Biochemist: The target is the Eubacteriales UPF0102 protein DHH42_05930: MRAEGIRGESLAEGYLKSKGYKIIGRNEKLMGIEVDLIATAPDGDVCFIEVKSRTTYSYGYALEAVTPAKIARYKRFINLYTQIHRLYDKTLRIDVIAVSGDDVEHIENVGG

The starting nanobody, numbered sequentially along its chain, is: DVQLVESGGGVVQPGGSLRLSCVASGYLSSFRIIGWYRQAPGKEREKVAHILSSGSTGYADSAKGRFTISRDESKNTVYLQMNSLRPEDTAAYYCRAALRDRLRSYWGQGTLVTVSS

In silico complex, binder last:
Amino acid sequence: MRAEGIRGESLAEGYLKSKGYKIIGRNEKLMGIEVDLIATAPDGDVCFIEVKSRTTYSYGYALEAVTPAKIARYKRFINLYTQIHRLYDKTLRIDVIAVSGDDVEHIENVGG
Amino acid sequence: DVQLVESGGGVVQPGGSLRLSCVASGYLSSFRIIGWYRQAPGKEREKVAHILSSGSTGYADSAKGRFTISRDESKNTVYLQMNSLRPEDTAAYYCRAALRDRLRSYWGQGTLVTVSS
Repeated sequence: MRAEGIRGESLAEGYLKSKGYKIIGRNEKLMGIEVDLIATAPDGDVCFIEVKSRTTYSYGYALEAVTPAKIARYKRFINLYTQIHRLYDKTLRIDVIAVSGDDVEHIENVGG
Repeated sequence: DVQLVESGGGVVQPGGSLRLSCVASGYLSSFRIIGWYRQAPGKEREKVAHILSSGSTGYADSAKGRFTISRDESKNTVYLQMNSLRPEDTAAYYCRAALRDRLRSYWGQGTLVTVSS
């Protein structure tokens, strides 16, 4: 794992914890699909989180950074994860956390 | 898109009862989960109760024994019966639903419940 990726995930995790989220999974892989972070939001939602790390020269993070193809892969992951962990009584969502330097942007519910 | 319309809120004395209604634009059988949430002034929104497509229900600790969620498929309506109301139940109450084939959930506009003497 690259040092920038490790730092980005650590910053994202710290941000989420500071907002009352509980981290319940890291780098979870099912059927060749990997999700960076899985967390329970304060309202009980289970969030499947893509972490994007950028250098200080890379600025601007668009909502379209998570393509329809990536959303489809996440949905397959979530379907299986739900069955394994019996999350039938939970509302689920896909979130993105963009890290640029020390700045963190959290974009909720990108899964449509 | 799905539309959810809440009603039944109002002002009630402590110990009183209210029944909230949530009317959906689609068939209730198309939803995986339908729930009631509430948000008091200055506080975060919290889940109160849910009902699954199977009919299975669940409740927050603050609601157990006092609130009952139910549904009437013929009216495309989900109810929250609230008994033994307390001042701390004062909040805006919201209906939320997720379809079986989508992650995105839908929210109603909310109905106000005020419990005061």

How does it sit?

Structural biologist: These structures are computer models, and every outcome is calculated from them rather than measured. The binder's CDR1 and framework Lys47 meet the target loop spanning Tyr88 to Lys90. In CDR3, Arg96 forms a salt bridge with target Asp45, Arg104 rests on target Gly112, and Leu103 lies between a target helix and strand.

Biochemist: The first candidate carries the binder substitutions p.Leu103Phe/p.Ser105Met. What do those CDR3 residues touch?

Structural biologist: Leu103 packs against target Lys75, Ile78, Leu92 and Ile94, while Ser105 grazes target Thr91. The pair gives a large predicted loss. No reliable pose emerges, so the cause is unclear.

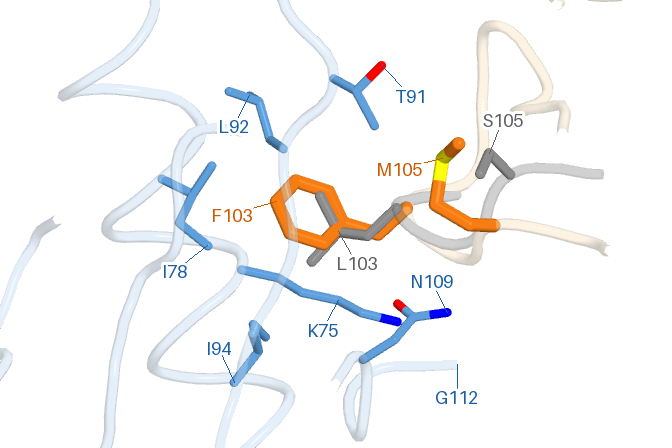
Binder p.Leu103Phe/p.Ser105Met near target Lys75, Ile78 and Thr91, with old side chains gray, new ones orange and target residues blue. Here and below, any dashes link polar atoms that lie close in one sampled model; the text counts only contacts that most of the models share.

Biochemist: And p.Ile33Glu/p.Arg96Met/p.Ser105Arg? CDR1's Ile33 leans on target Asp89, Arg96 pairs with Asp45, and Ser105 skims Thr91.

Structural biologist: Again the predicted loss is large, and the placement uncertain. Methionine cannot form the salt bridge, and glutamate may repel target Asp89.

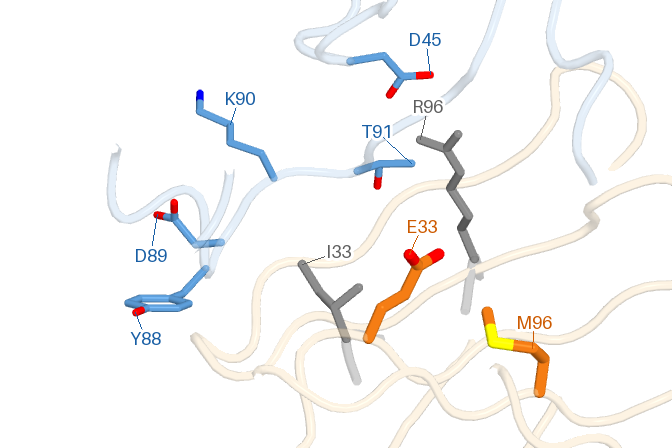
Binder p.Ile33Glu/p.Arg96Met beside target Asp45 and Asp89.

Biochemist: CDR1's Arg32 hydrogen-bonds to the backbone of target Tyr88 and Lys90. What about p.Arg32Lys/p.Ile33Trp, which also changes the residue against Asp89?

Structural biologist: A large predicted loss, without a dependable pose. Tryptophan may be too bulky against that loop, though the substitutions cannot be separated.

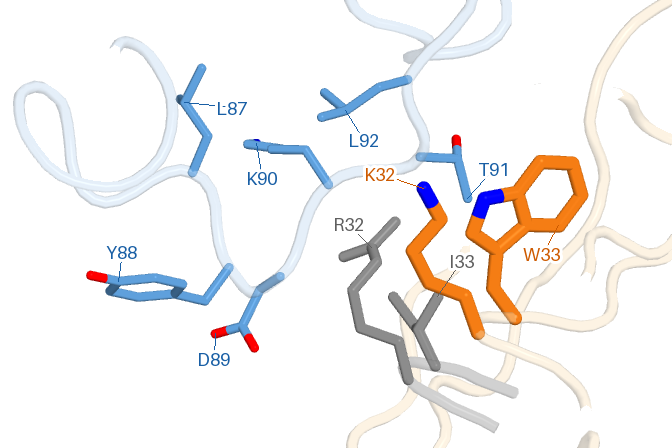
Binder p.Arg32Lys/p.Ile33Trp beside target Tyr88, Asp89 and Lys90.

Biochemist: How does p.Arg32Phe/p.Leu103Gln fare, replacing that backbone bonder and the leucine against target Ile78 and Leu92?

Structural biologist: It brings a large predicted loss and no settled position. Polar glutamine probably suits that greasy patch poorly.

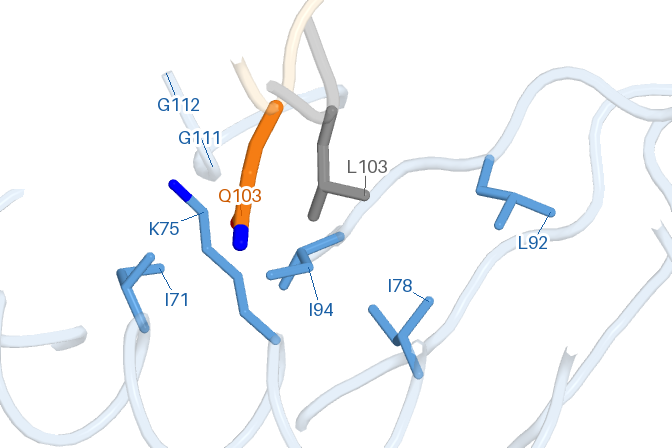
Binder p.Leu103Gln, overlaid on the earlier pose, near target Ile78, Leu92 and Ile94.

Biochemist: Next is p.Leu52Thr/p.Arg102Lys. CDR2's Leu52 brushes target Tyr88 and Asp89, and CDR3's Arg102 has no lasting contact.

Structural biologist: That is a predicted loss. The pose is uncertain, and such faint contacts explain little. The starting sequence remains the working design.

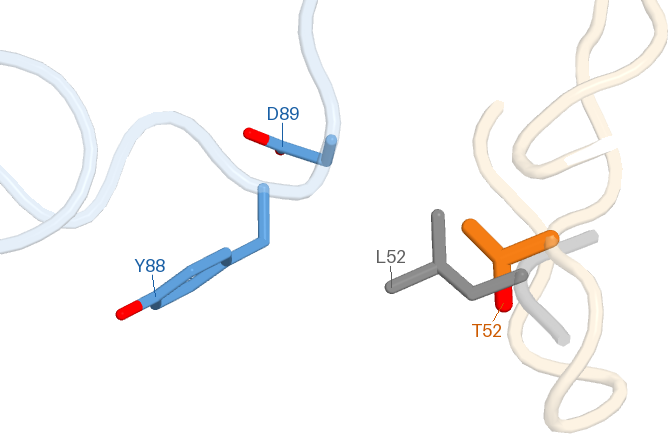
Binder p.Leu52Thr beside target Tyr88 and Asp89.

Biochemist: What about p.Phe31Asp/p.Ser105Met? CDR1's Phe31 holds nothing steadily, and Ser105 just reaches target Thr91.

Structural biologist: A large predicted gain makes this the working design. Asp31 makes no steady contact, but Met105 packs against target Thr91, Arg93 and Asn109, plausibly because its longer chain spans a gap. Binder Arg32 and Lys47 give up their backbone bonds, while Ile33 gains target Lys90, Leu52 settles on Asp89, and Arg96 hydrogen-bonds to Thr91. Met105 also appeared in the first candidate, so it cannot take sole credit.

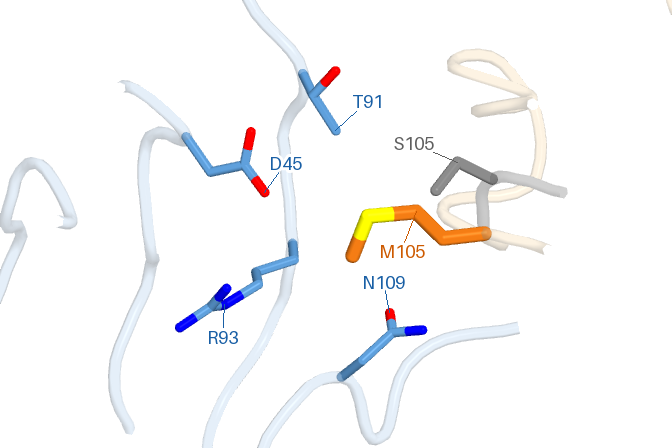
Binder p.Ser105Met near target Thr91, Arg93 and Asn109.

Biochemist: Then p.Leu52Ile/p.Arg102Thr? Leu52 now rests on target Asp89, and Arg102 grazes Lys75, Gly111 and Gly112.

Structural biologist: There is a predicted gain, and both substitutions join the working design. The contacts stay the same, so they don't explain it.

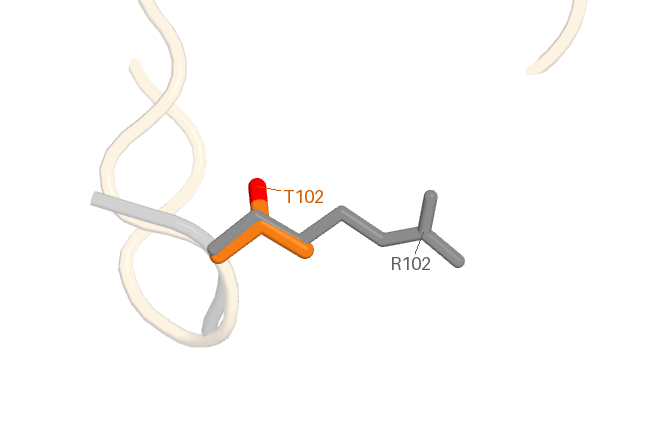
Binder p.Arg102Thr, with no target residue close enough to draw.

Biochemist: And p.Arg32Trp/p.Thr102Arg? Arg32 now lacks a steady partner, and Thr102 skims target Lys75, Gly111 and Gly112.

Structural biologist: The prediction is essentially unchanged, so neither is kept. Trp32 finds no partner and Arg102 skims the same residues, suggesting both positions are peripheral here.

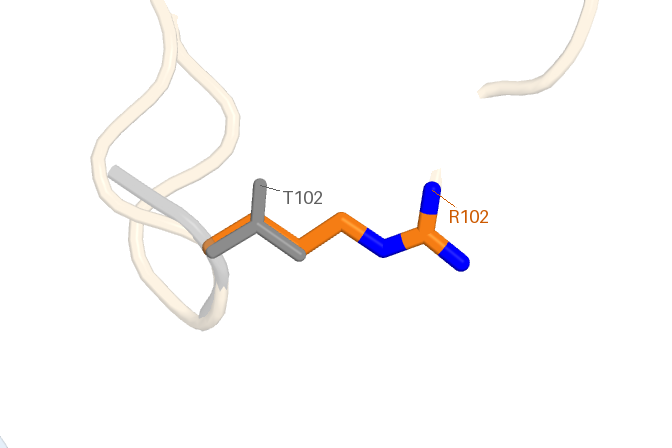
Binder p.Thr102Arg, with no target residue near enough to show.

Biochemist: Consider p.Ile33Asn/p.Arg96Lys. Ile33 packs against target Asp89 and Lys90, while Arg96 bridges to Asp45 and bonds to Thr91.

Structural biologist: The predicted loss is large. Asn33 trades its packing for a hydrogen bond to target Tyr88's backbone. Lys96 keeps the salt bridge but drops the Thr91 bond, perhaps lacking arginine's spread of donors. Binder Arg100 also loses backbone bonds to target Leu87 and Lys90, and Leu103 leaves Leu92.

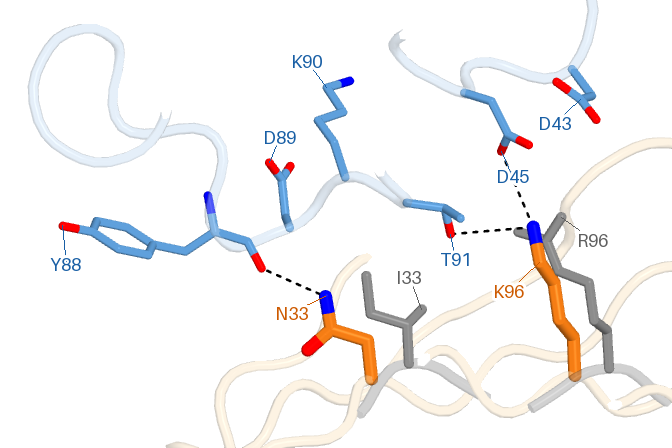
Binder p.Ile33Asn/p.Arg96Lys near target Asp45, Tyr88 and Thr91.

Biochemist: What of p.Ala98Gln/p.Thr102Arg? CDR3's Ala98 sits against target Thr91, and Thr102 brushes Lys75 and the two glycines.

Structural biologist: It gives a large predicted loss, although Gln98 keeps Thr91 and adds a bond to target Leu92's backbone. Arg102 still hardly touches and seemed harmless before, so I suspect glutamine fits poorly.

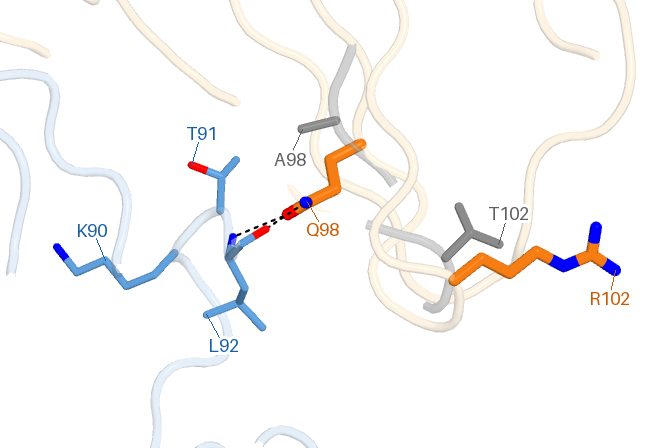
Binder p.Ala98Gln/p.Thr102Arg with target Lys90, Thr91 and Leu92.

Biochemist: Now p.Arg32Trp/p.Thr102Arg/p.Leu103Phe. Arg32 is free, Thr102 marginal, and Leu103 packs against target Lys75, Leu92 and Ile94.

Structural biologist: A predicted gain carries all three into the working design. Phe103 contacts target Lys75, Ile78 and Leu92, and its backbone bonds to Asn109. The other two were neutral together, which points to phenylalanine, whose ring probably fills the patch better. Binder Lys47 does come close to the like-charged target Lys90. Phe103 was also in the first candidate, so its benefit seems to depend on context.

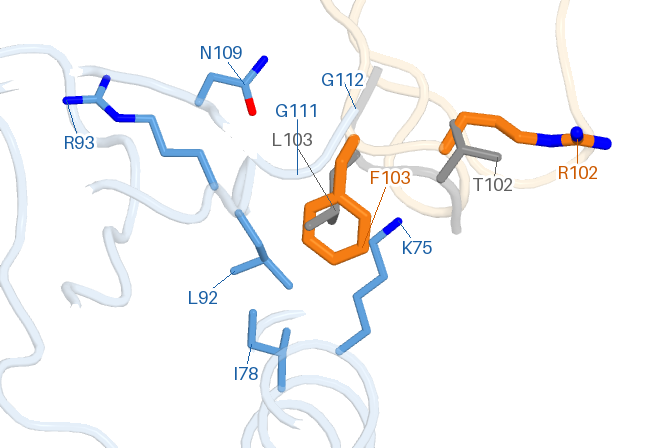
Binder p.Thr102Arg/p.Leu103Phe with target Lys75, Ile78, Leu92 and Asn109.

Biochemist: And p.Arg100Asn/p.Phe103Met? CDR3's Arg100 bonds to the backbone of target Leu87 and Lys90 and lies on Tyr88, while Phe103 covers the Ile78 patch.

Structural biologist: This time, a large predicted loss. Asn100 bonds to the backbone of target Lys90 and Leu92, apparently too short for Leu87 and Tyr88. Met103 keeps the patch and reaches Gly111 and Gly112, but loses the Asn109 bond. Either could be responsible.

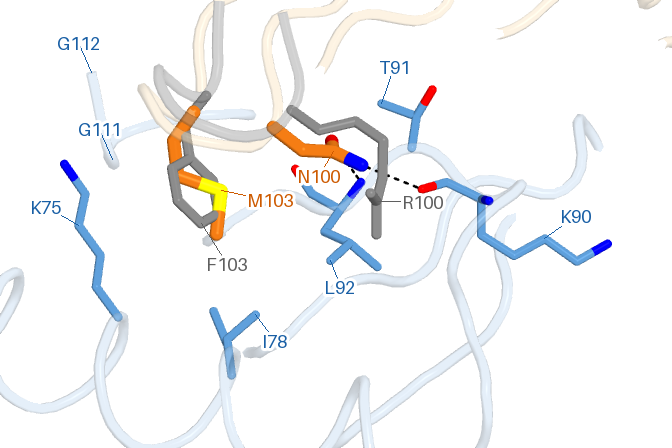
Binder p.Arg100Asn/p.Phe103Met near target Ile78, Lys90 and Leu92.

Biochemist: How about p.Ala98Leu/p.Phe103Asn, at the residues touching target Thr91 and the Ile78 patch?

Structural biologist: The models show a large predicted loss and no trustworthy pose. Leucine may crowd Thr91, and asparagine offers little nonpolar surface.

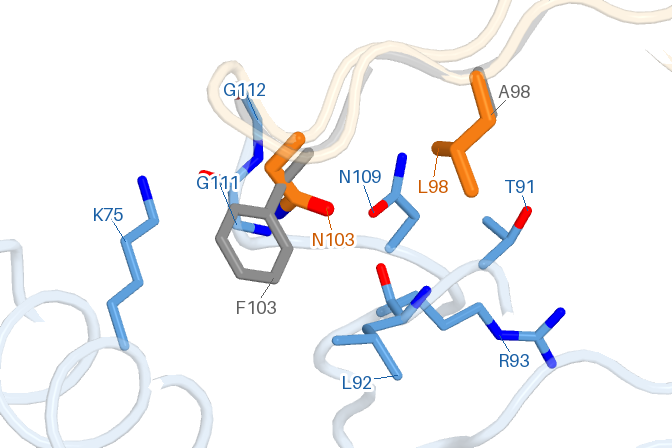
Binder p.Ala98Leu/p.Phe103Asn, overlaid on the earlier pose, near target Lys75, Thr91 and Leu92.

Biochemist: Take p.Arg100Lys/p.Arg102Tyr/p.Met105Leu. Arg100 holds the target loop's backbone, Arg102 grazes the glycines, and Met105 packs against Thr91 and Arg93.

Structural biologist: A predicted loss follows. Lys100 bonds to the backbone of target Tyr88 and Lys90, but loses Leu87 and the Tyr88 packing. Tyr102 stays marginal, and Leu105 packs only against target Asn109. The lost packing at either site may account for it.

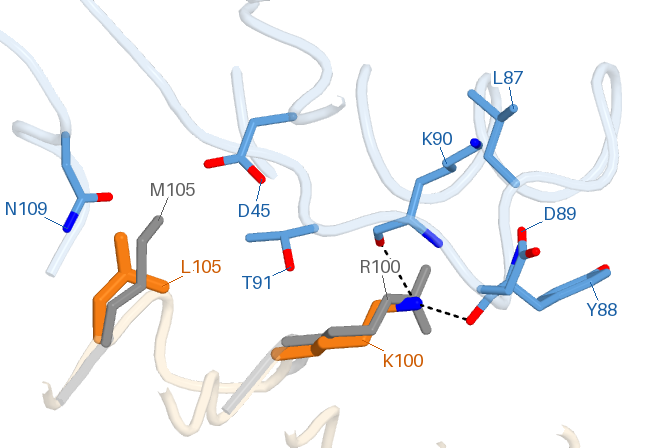
Binder p.Arg100Lys/p.Met105Leu near target Tyr88, Lys90, Thr91 and Asn109.

Biochemist: What happens with p.Ala98Leu/p.Arg100Ile/p.Phe103Trp, at the contacts with target Thr91, the loop backbone and the Ile78 patch?

Structural biologist: The predicted loss is large, with the placement unresolved. Isoleucine's side chain cannot donate hydrogen bonds, and the other two may be oversized.

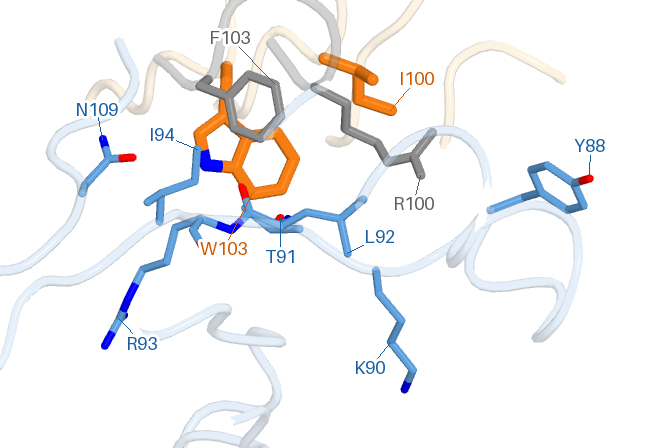
Binder p.Arg100Ile/p.Phe103Trp, overlaid on the earlier pose, near target Tyr88, Lys90 and Leu92.

Biochemist: And p.Ala98Ile/p.Arg100Ile, changing just the Thr91 contact and the loop's backbone partner?

Structural biologist: Also a large predicted loss with no convincing pose. So disturbing these two positions is enough, even with Phe103 intact.

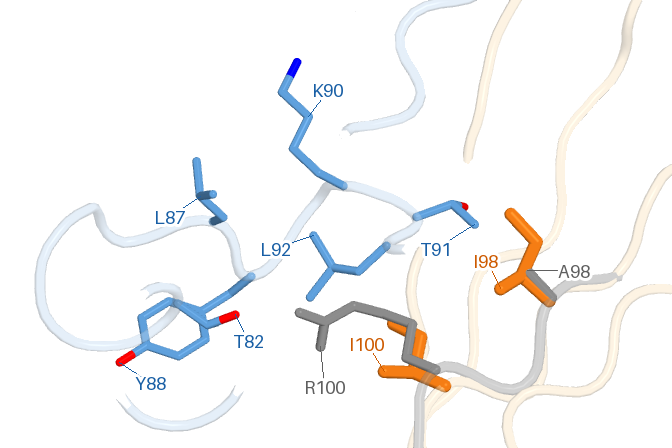
Binder p.Ala98Ile/p.Arg100Ile, overlaid on the earlier pose, near target Leu87, Lys90 and Thr91.

Biochemist: In p.Arg96His/p.Ala98Ser, both original residues touch target Thr91, and Arg96 also pairs with Asp45. What results?

Structural biologist: A large predicted loss, and the models cannot place it reliably. Histidine is shorter and mostly uncharged, so it probably cannot sustain the salt bridge. Serine's share is unknown.

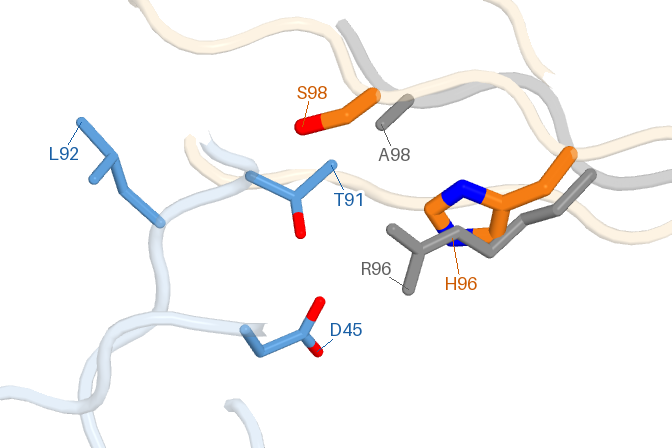
Binder p.Arg96His/p.Ala98Ser beside target Asp45 and Thr91.

Biochemist: What about p.Ile33Tyr/p.Arg100Lys? Ile33 rests on target Asp89 and Lys90, and Arg100 bonds to the same loop.

Structural biologist: The pose becomes doubtful, with a large predicted loss. An earlier Lys100 candidate stayed in place, hinting that tyrosine's bulk adds trouble.

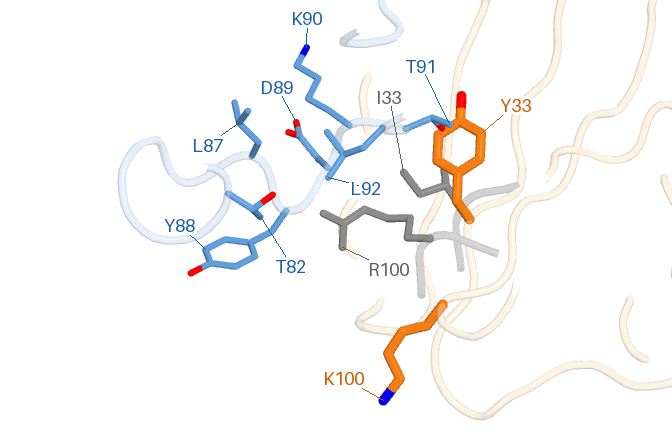
Binder p.Ile33Tyr/p.Arg100Lys, overlaid on the earlier pose, near target Leu87, Asp89 and Lys90.

Biochemist: And p.Arg96Lys/p.Ala98Phe, again at the Asp45 partner and its neighbour on target Thr91?

Structural biologist: That yields a large predicted loss. Lys96 keeps the salt bridge without the Thr91 hydrogen bond. Phe98 reaches target Leu92 and binder Arg100 gains a bond to Tyr88's backbone, but Ile52 leaves Asp89 and Met105 leaves Arg93. The ring may be wedging the surfaces apart.

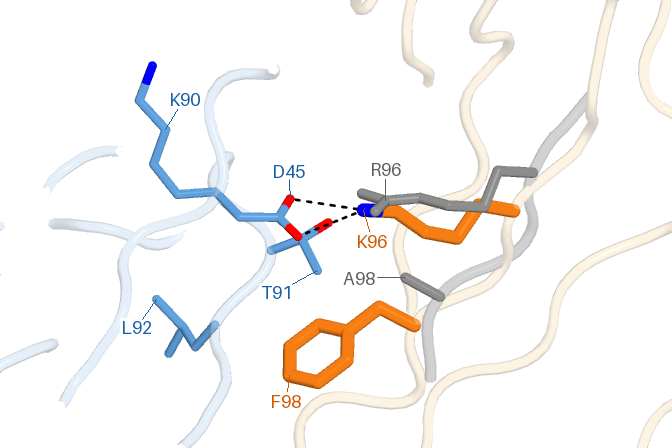
Binder p.Arg96Lys/p.Ala98Phe near target Asp45, Thr91 and Leu92.

Biochemist: Which design comes out best overall?

Structural biologist: The working design, carrying p.Phe31Asp/p.Arg32Trp/p.Leu52Ile/p.Leu103Phe/p.Ser105Met, has a confidently modelled interface and a large predicted gain over the start: DVQLVESGGGVVQPGGSLRLSCVASGYLSSDWIIGWYRQAPGKEREKVAHIISSGSTGYADSAKGRFTISRDESKNTVYLQMNSLRPEDTAAYYCRAALRDRFRMYWGQGTLVTVSS

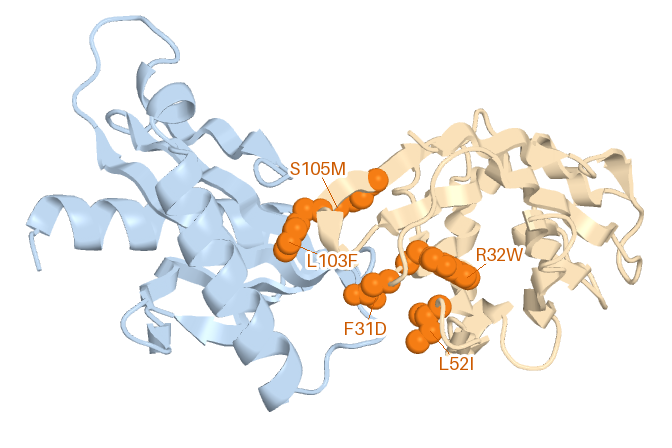
The whole final complex, target pale blue and binder pale orange, with side chains that differ from the start as orange spheres.

Biochemist: So what does this target want from a binder?

Structural biologist: The predictions favor an interface led by CDR3. Arg96 supplies a charge for target Asp45 and a hydrogen bond for Thr91, little Ala98 fits against Thr91, and long Arg100 reaches the backbone of Leu87 and Lys90. Nonpolar side chains do much of the rest: Phe103 on target Lys75, Ile78 and Leu92, Met105 on Thr91 and Arg93, and Ile33 and Ile52 on Asp89. Binder positions 32 and 102 look more forgiving.

They disfavor replacing Arg96 or Arg100, even with lysine, enlarging Ala98, putting polar residues at 103, and putting polar or aromatic ones at 33. Those substitutions all came in combinations, so individual blame is inferred, but extra contacts alone clearly do not ensure a predicted gain.